The starting design is a nanobody modelled against an ASPIC/UnbV domain-containing protein from Gammaproteobacteria, where it sits across a helix and nearby loops and strands. All structures and binding outcomes here come from computation, not experiment.

Target sequence: MVRVRTTVQDQVIKIQDSNMDTKFNSLLWHDAQLLSISIDRSNAGNNDIITFVIKWPDGNQNNIVFNDCYLFDARMNFGVVSEESILEAICLDEGVQIPDIKSKWQSLEVTLDDLRCYRIITNSTNSQIDIYALSYALS

Starting nanobody: DVQLVESGGGVVQPGGSLRLSCVASGYTFSSYIMGWYRQAPGKEREKVAHIFGNHRTQYADSAKGRFTISRDESKNTVYLQMNSLRPEDTAAYYCRALEPLYFRGYWGQGTLVTVSS

Here is the predicted structure of the unmutated complex.
Amino acid sequence: MVRVRTTVQDQVIKIQDSNMDTKFNSLLWHDAQLLSISIDRSNAGNNDIITFVIKWPDGNQNNIVFNDCYLFDARMNFGVVSEESILEAICLDEGVQIPDIKSKWQSLEVTLDDLRCYRIITNSTNSQIDIYALSYALS
Amino acid sequence: DVQLVESGGGVVQPGGSLRLSCVASGYTFSSYIMGWYRQAPGKEREKVAHIFGNHRTQYADSAKGRFTISRDESKNTVYLQMNSLRPEDTAAYYCRALEPLYFRGYWGQGTLVTVSS
């Protein structure tokens, strides 16, 4: 389903409760452009931050900042001259590598209840990007 | 190895406050997840709070709203501010340092907190 964003500024979508999947999933992902990915490891383990720069179909641009990242699992197909357009993106709260990550941290009695997998699939290059993080923010 | 020295325990009346301190020896204090645990007589040790290197915190339900964990990187010290203390908070309180790189934890010797009238 394609969700058309109005002119309303919805730039501060915050994930605070059980509706986090819905808020992420409601962004206008289809035909958005992934312009860049940056990974900040300058304070590894304490501040693992992944930032996507996204140009939305309406022409607006945001940074999507994934906070407290635990795993970045990306398969990207390069060499094709095309915009990196997004086919779909989804926030997953179970399955994939979430149980394995949670299990590893349980030995230290650290719970990762907010851990989600943010999956992004591009249509132009068929890349798949999975970001495992505790939260994200638009800026 | 990391050494942890707790202090600040004592006897306090219900409704009172205490601040526990834990000084950590080691070169990479900012890389540790620091925590406070407690063990009341005859009970299992339980997590009270964790604080991450980026200062994100987690609290047990019994501590939320009354206890505050904090850390001071310049002093290699973690604190537990305990307010509105109740008799059921009586326990030995232990500092814990978690070393995520190796999935290891270290314990302090503990400091005793007694809440009684």

Numbering runs sequentially along each chain, not by an antibody scheme. The binder's I33 (CDR1) and L98, P100 and F103 (CDR3) cover the target's helical K104, W105 and L108. Framework Y37 and K47, with CDR3's R96, engage target loop residue E109, while CDR2's H50, F52 and Q58 meet the adjoining V110 and T111. Elsewhere, binder S30, N54 and R56 reach a patch formed by target N46, D68 and L134.

What happens with N54->H in CDR2 and P100->V in CDR3?

Predicted affinity falls relative to the reference, the best design so far, which here is the starting one. N54 hydrogen-bonds to target D68 and the N46 backbone, and P100 rests on target W105. The variant cannot be placed reliably, and neither substitution can be blamed alone.

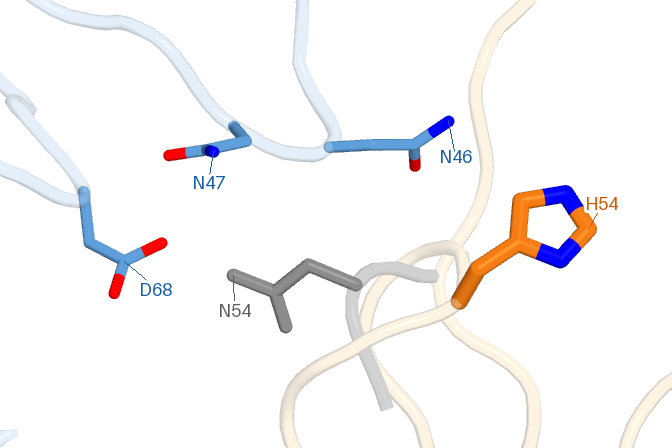
N54->H is shown with the old side chain gray, the new one orange, and target N46, N47 and D68 blue. Each close-up shows one of several predicted models, with close polar atoms joined by dashes; some don't hold up in repeat predictions, and the text doesn't count them.

How does the CDR3 pair R96->F and F103->K fare?

It scores below the reference. The pair removes R96's salt bridge to target E109 and the ring that lies against target K104, W105 and L108. A lysine near K104 may also be repelled, though the new pose is uncertain.

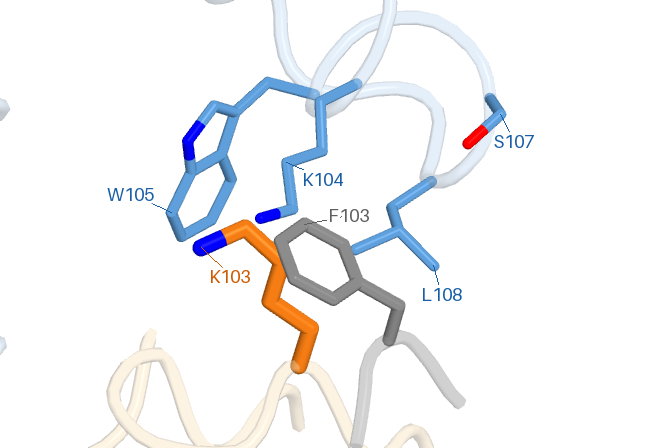
F103->K beside target K104, W105, S107 and L108.

What does G53->Y do in CDR2?

The modelled interaction gets weaker. G53 only grazes target N46, and the tyrosine variant has no dependable pose. A large ring may crowd this turn or change its shape.

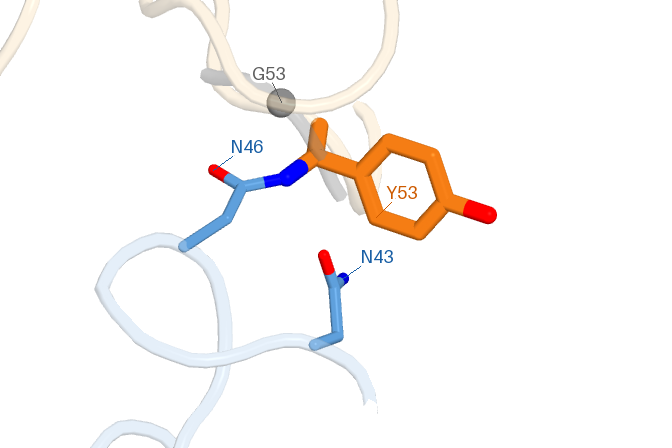
G53->Y near target N43 and N46.

And G53->D at the same spot?

This too is a poorer predicted binder. Without a trustworthy pose, the cause is unclear, but aspartate may sit badly near target N46 or restrict a backbone that glycine leaves flexible.

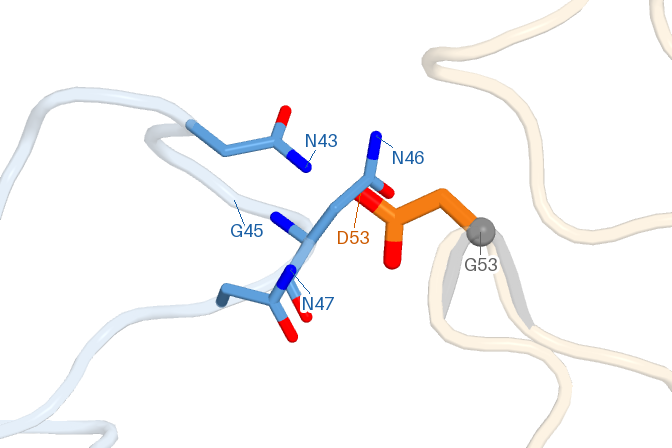
G53->D, overlaid on the earlier design's pose, with target N43, G45, N46 and N47.

Where do S30->D in CDR1 and F52->Y in CDR2 leave the design?

It scores below the reference. S30 makes a backbone hydrogen bond to target N46, and F52 leans on target V110. Added charge or a hydroxyl beside valine could be unfavorable, but the unresolved pose supports neither explanation over the other.

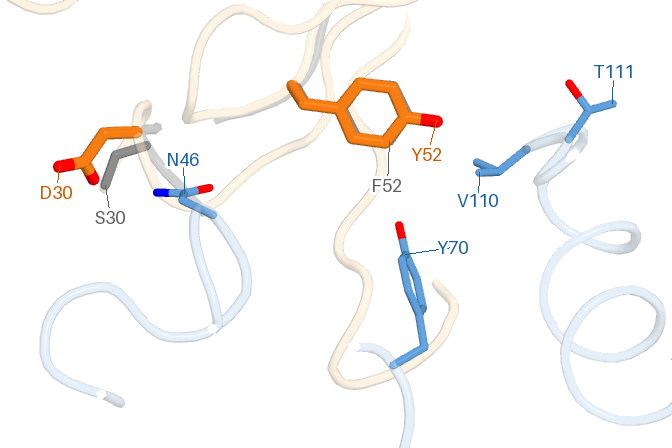
F52->Y and S30->D with target N46, Y70, V110 and T111.

What follows from Q58->E in CDR2?

Predicted affinity rises sharply, and E58 is carried forward. Glutamine hydrogen-bonds only to the backbone of target T111. Glutamate bonds to the T111 and L112 backbones and the T111 side chain, and nestles against V110 and T111. Its carboxylate probably suits the donors along this loop. Binder H50 moves from V110 to E109, and the gain comes despite E109 losing its hydrogen bond with Y37 and salt bridge with R96.

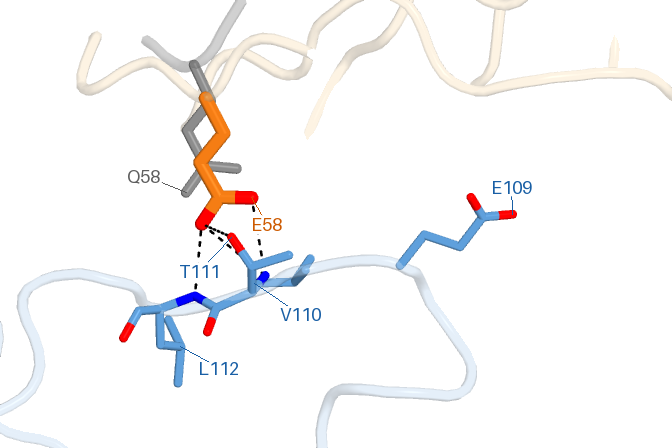
Q58->E beside target E109, V110, T111 and L112.

How do I33->F in CDR1 and E58->I in CDR2 compare with this reference?

They score far below it. I33 by now only brushes target W105 and V110, whereas E58 makes side-chain hydrogen bonds that isoleucine cannot. That loss is a plausible cause, but the substitutions come together and the pose is unreliable.

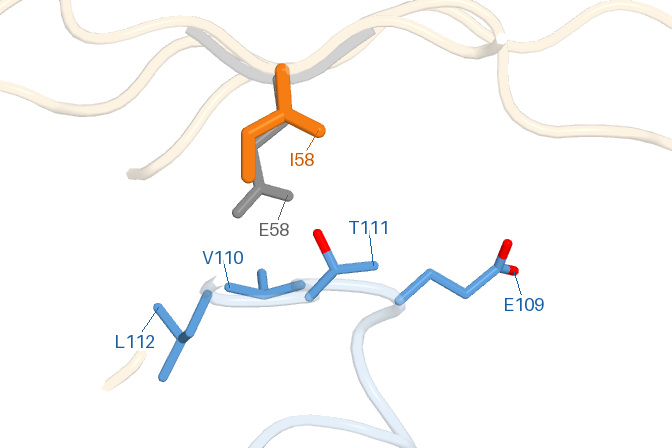
E58->I, superimposed on the earlier design's pose, with target E109 through L112.

What is the effect of F103->W in CDR3?

The modelled interaction gets stronger, and W103 joins the reference. Phenylalanine at this stage contacts target K104 and L108; tryptophan also reaches W105 as the pose shifts. The broader ring likely covers this helix face more fully.

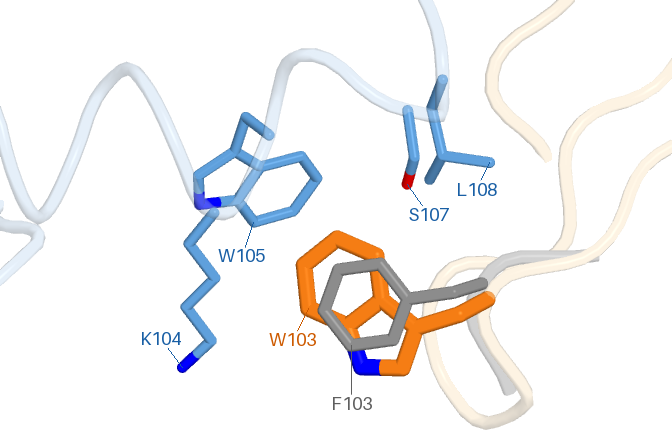
F103->W, with the old binder laid onto the new pose, beside target K104, W105, S107 and L108.

How does the design respond to H50->I in CDR2?

Predicted affinity falls. Histidine lies against target E109, whereas isoleucine contacts V110, and binder Y37 also loses its packing on E109. A polar ring may be the better neighbor for that glutamate.

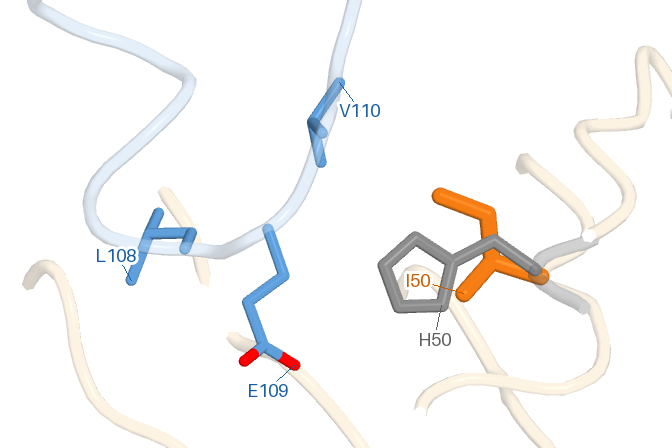
H50->I with target L108, E109 and V110.

What about R56->L, also in CDR2?

The variant is a far poorer predicted binder. In the reference, R56 hydrogen-bonds to target Y70 and rests on L134, both in strands. Leucine keeps only the L134 contact, the pose moves, and binder E58 loses its bond to the T111 side chain. Arginine's reach and polar tip appear to help orient the nanobody.

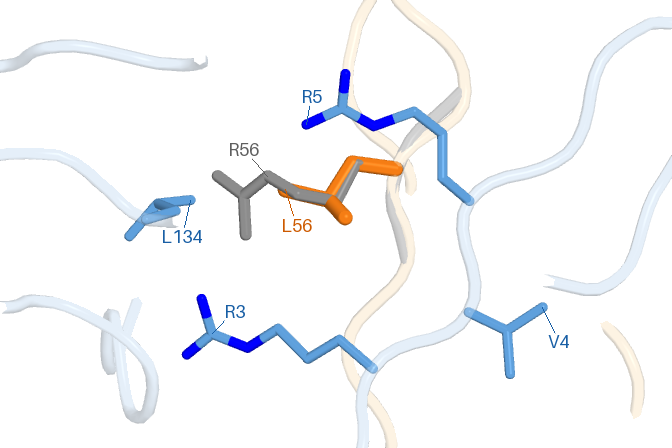
R56->L, with the old binder laid onto the new pose, near target R3, V4, R5 and L134.

What comes of Y32->L in CDR1 together with E99->I in CDR3?

The pair scores above the reference, and both are kept. Neither position touches the target consistently, before or after, so contacts do not explain the gain. Altered loop shape or the loss of a negative charge might contribute.

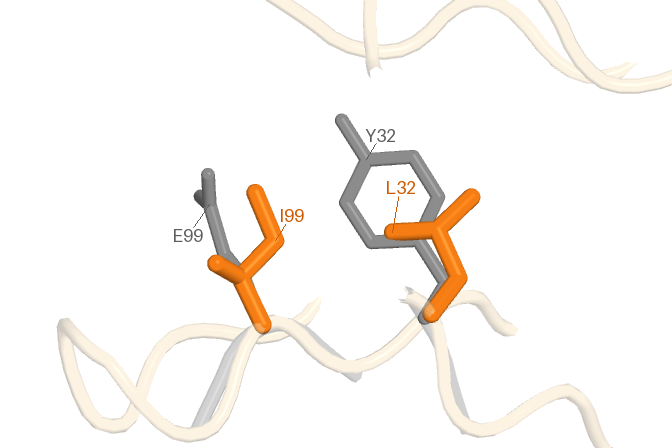
Y32->L and E99->I, with no target residue close enough to draw.

How does a round with F52->H in CDR2 and L98->I in CDR3 turn out?

Predicted affinity is about unchanged, and the reference stays. Histidine gives up most of F52's contact with target V110, while isoleucine still meets target L108. New hydrogen bonds from binder Y37 to E109 and from R96 to the L108 backbone may offset both this and E58's lost bond to the L112 backbone.

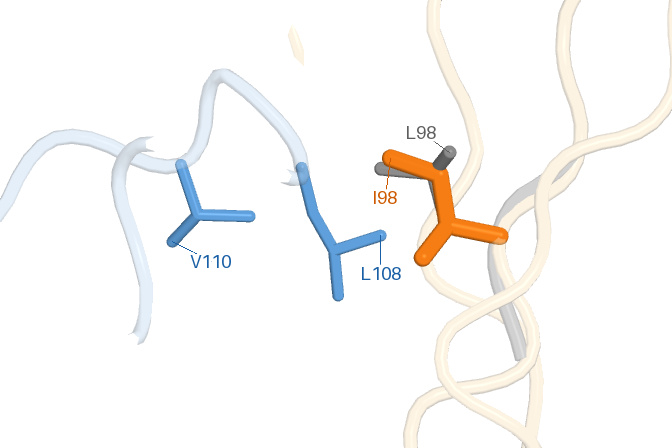
L98->I beside target L108 and V110.

What if CDR2 takes both N54->Q and E58->G?

The modelled interaction gets much weaker. Glycine removes the side chain that holds target T111 and L112, and glutamine may be too long to reproduce N54's bonds to target N46 and D68. No reliable pose emerges to show how the cost divides.

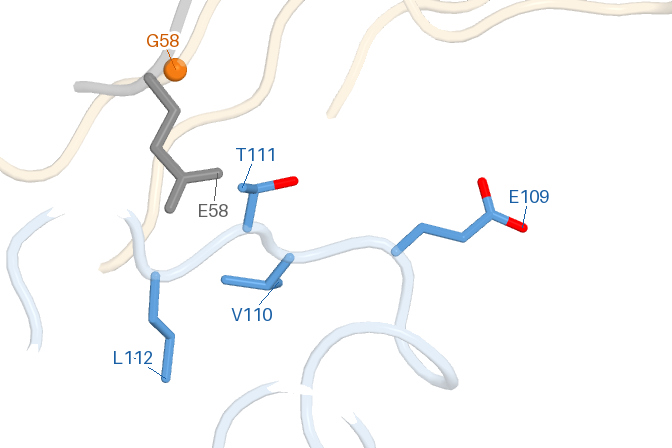
E58->G with target E109, V110, T111 and L112.

How does G53->Y behave alongside N54->G?

The combination scores below the reference. Tyrosine now settles against target G45 and N46, and G54 makes a backbone hydrogen bond to N46. However, N54's packing on N46 and bond to D68 disappear, as does binder S30's bond to N46. The new packing apparently does not repay those losses.

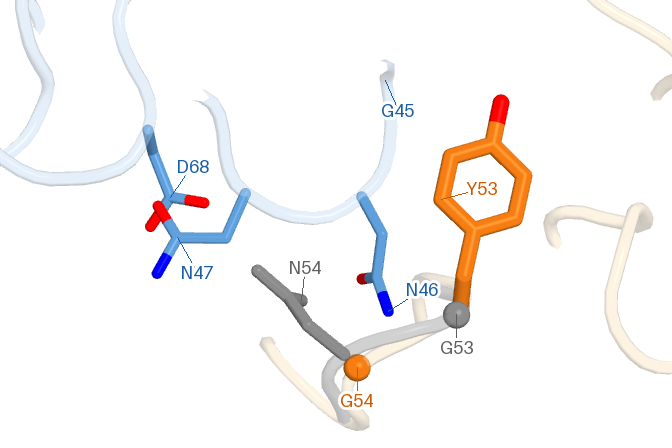
N54->G and G53->Y near target G45, N46, N47 and D68.

What results from G53->T in CDR2 with P100->L in CDR3?

The variant scores roughly level with the reference and is not kept. Threonine adds a hydrogen bond to target N46 while binder S30 loses its own. Leucine takes proline's place against target W105. Binder K47 gains packing on E109 and W103 a hydrogen bond to S107, yet the extra contacts bring no clear benefit.

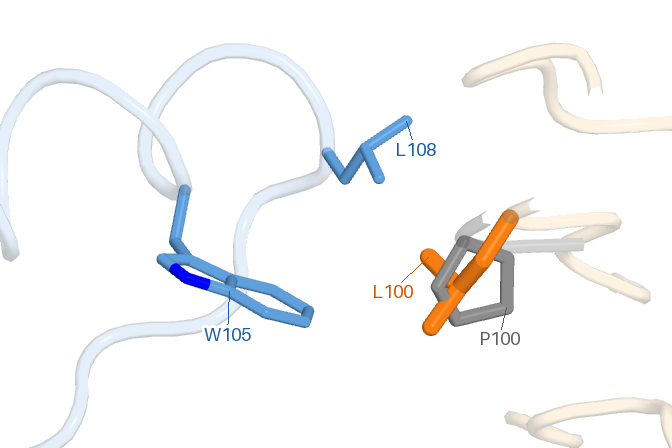
P100->L beside target W105 and L108.

What happens when E58->Q and W103->F restore the starting residues at those sites?

Predicted affinity falls steeply. Glutamine still bonds to target T111 but loses the L112 backbone bond and the packing on V110 and T111, and phenylalanine no longer reaches target W105. Binder Y37 regains its hydrogen bond to E109 without making up the difference. This agrees with the earlier rounds that test each position separately.

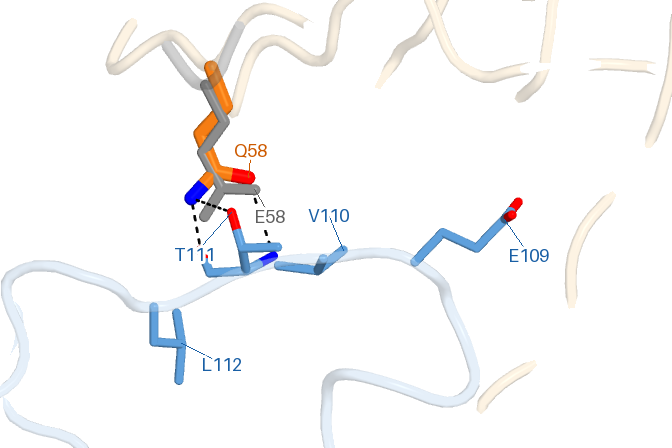
E58->Q with target E109, V110, T111 and L112.

The best design overall carries Y32->L, Q58->E, E99->I and F103->W. It is a far better predicted binder than the start, with a confidently modelled interface.

Final sequence: DVQLVESGGGVVQPGGSLRLSCVASGYTFSSLIMGWYRQAPGKEREKVAHIFGNHRTEYADSAKGRFTISRDESKNTVYLQMNSLRPEDTAAYYCRALIPLYWRGYWGQGTLVTVSS

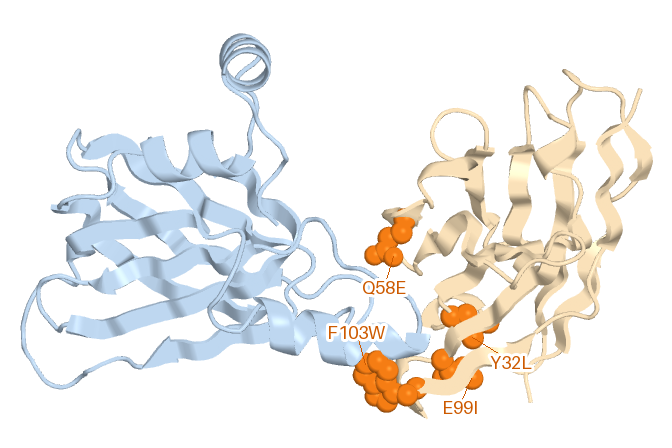
The whole final complex, with the target pale blue, the binder pale orange and side chains that differ from the start as orange spheres.

Against this target, the predictions favor a binder that hydrogen-bonds to the loop and covers the neighboring helix. The clearest preferences are glutamate at binder position 58, accepting bonds from target T111 and L112, and tryptophan at 103, spanning target K104, W105 and L108. Nonpolar side chains at 98 and 100 complete the helix contact, with some apparent freedom in shape.

The predictions also favor arginine at 56, reaching target Y70 and L134, and histidine at 50, beside target E109. Asparagine at 54 seems worth keeping for target N46 and D68, although it is never changed alone. Leucine at 32 and isoleucine at 99 are favored as a pair, without steady contacts of their own.

The models argue against replacing the polar residues at 50, 56 or 58 with aliphatic ones, and against tyrosine or aspartate at 53, where glycine serves and threonine is tolerated alongside P100->L. An added contact is best judged by what the rest of the interface gives up to make it.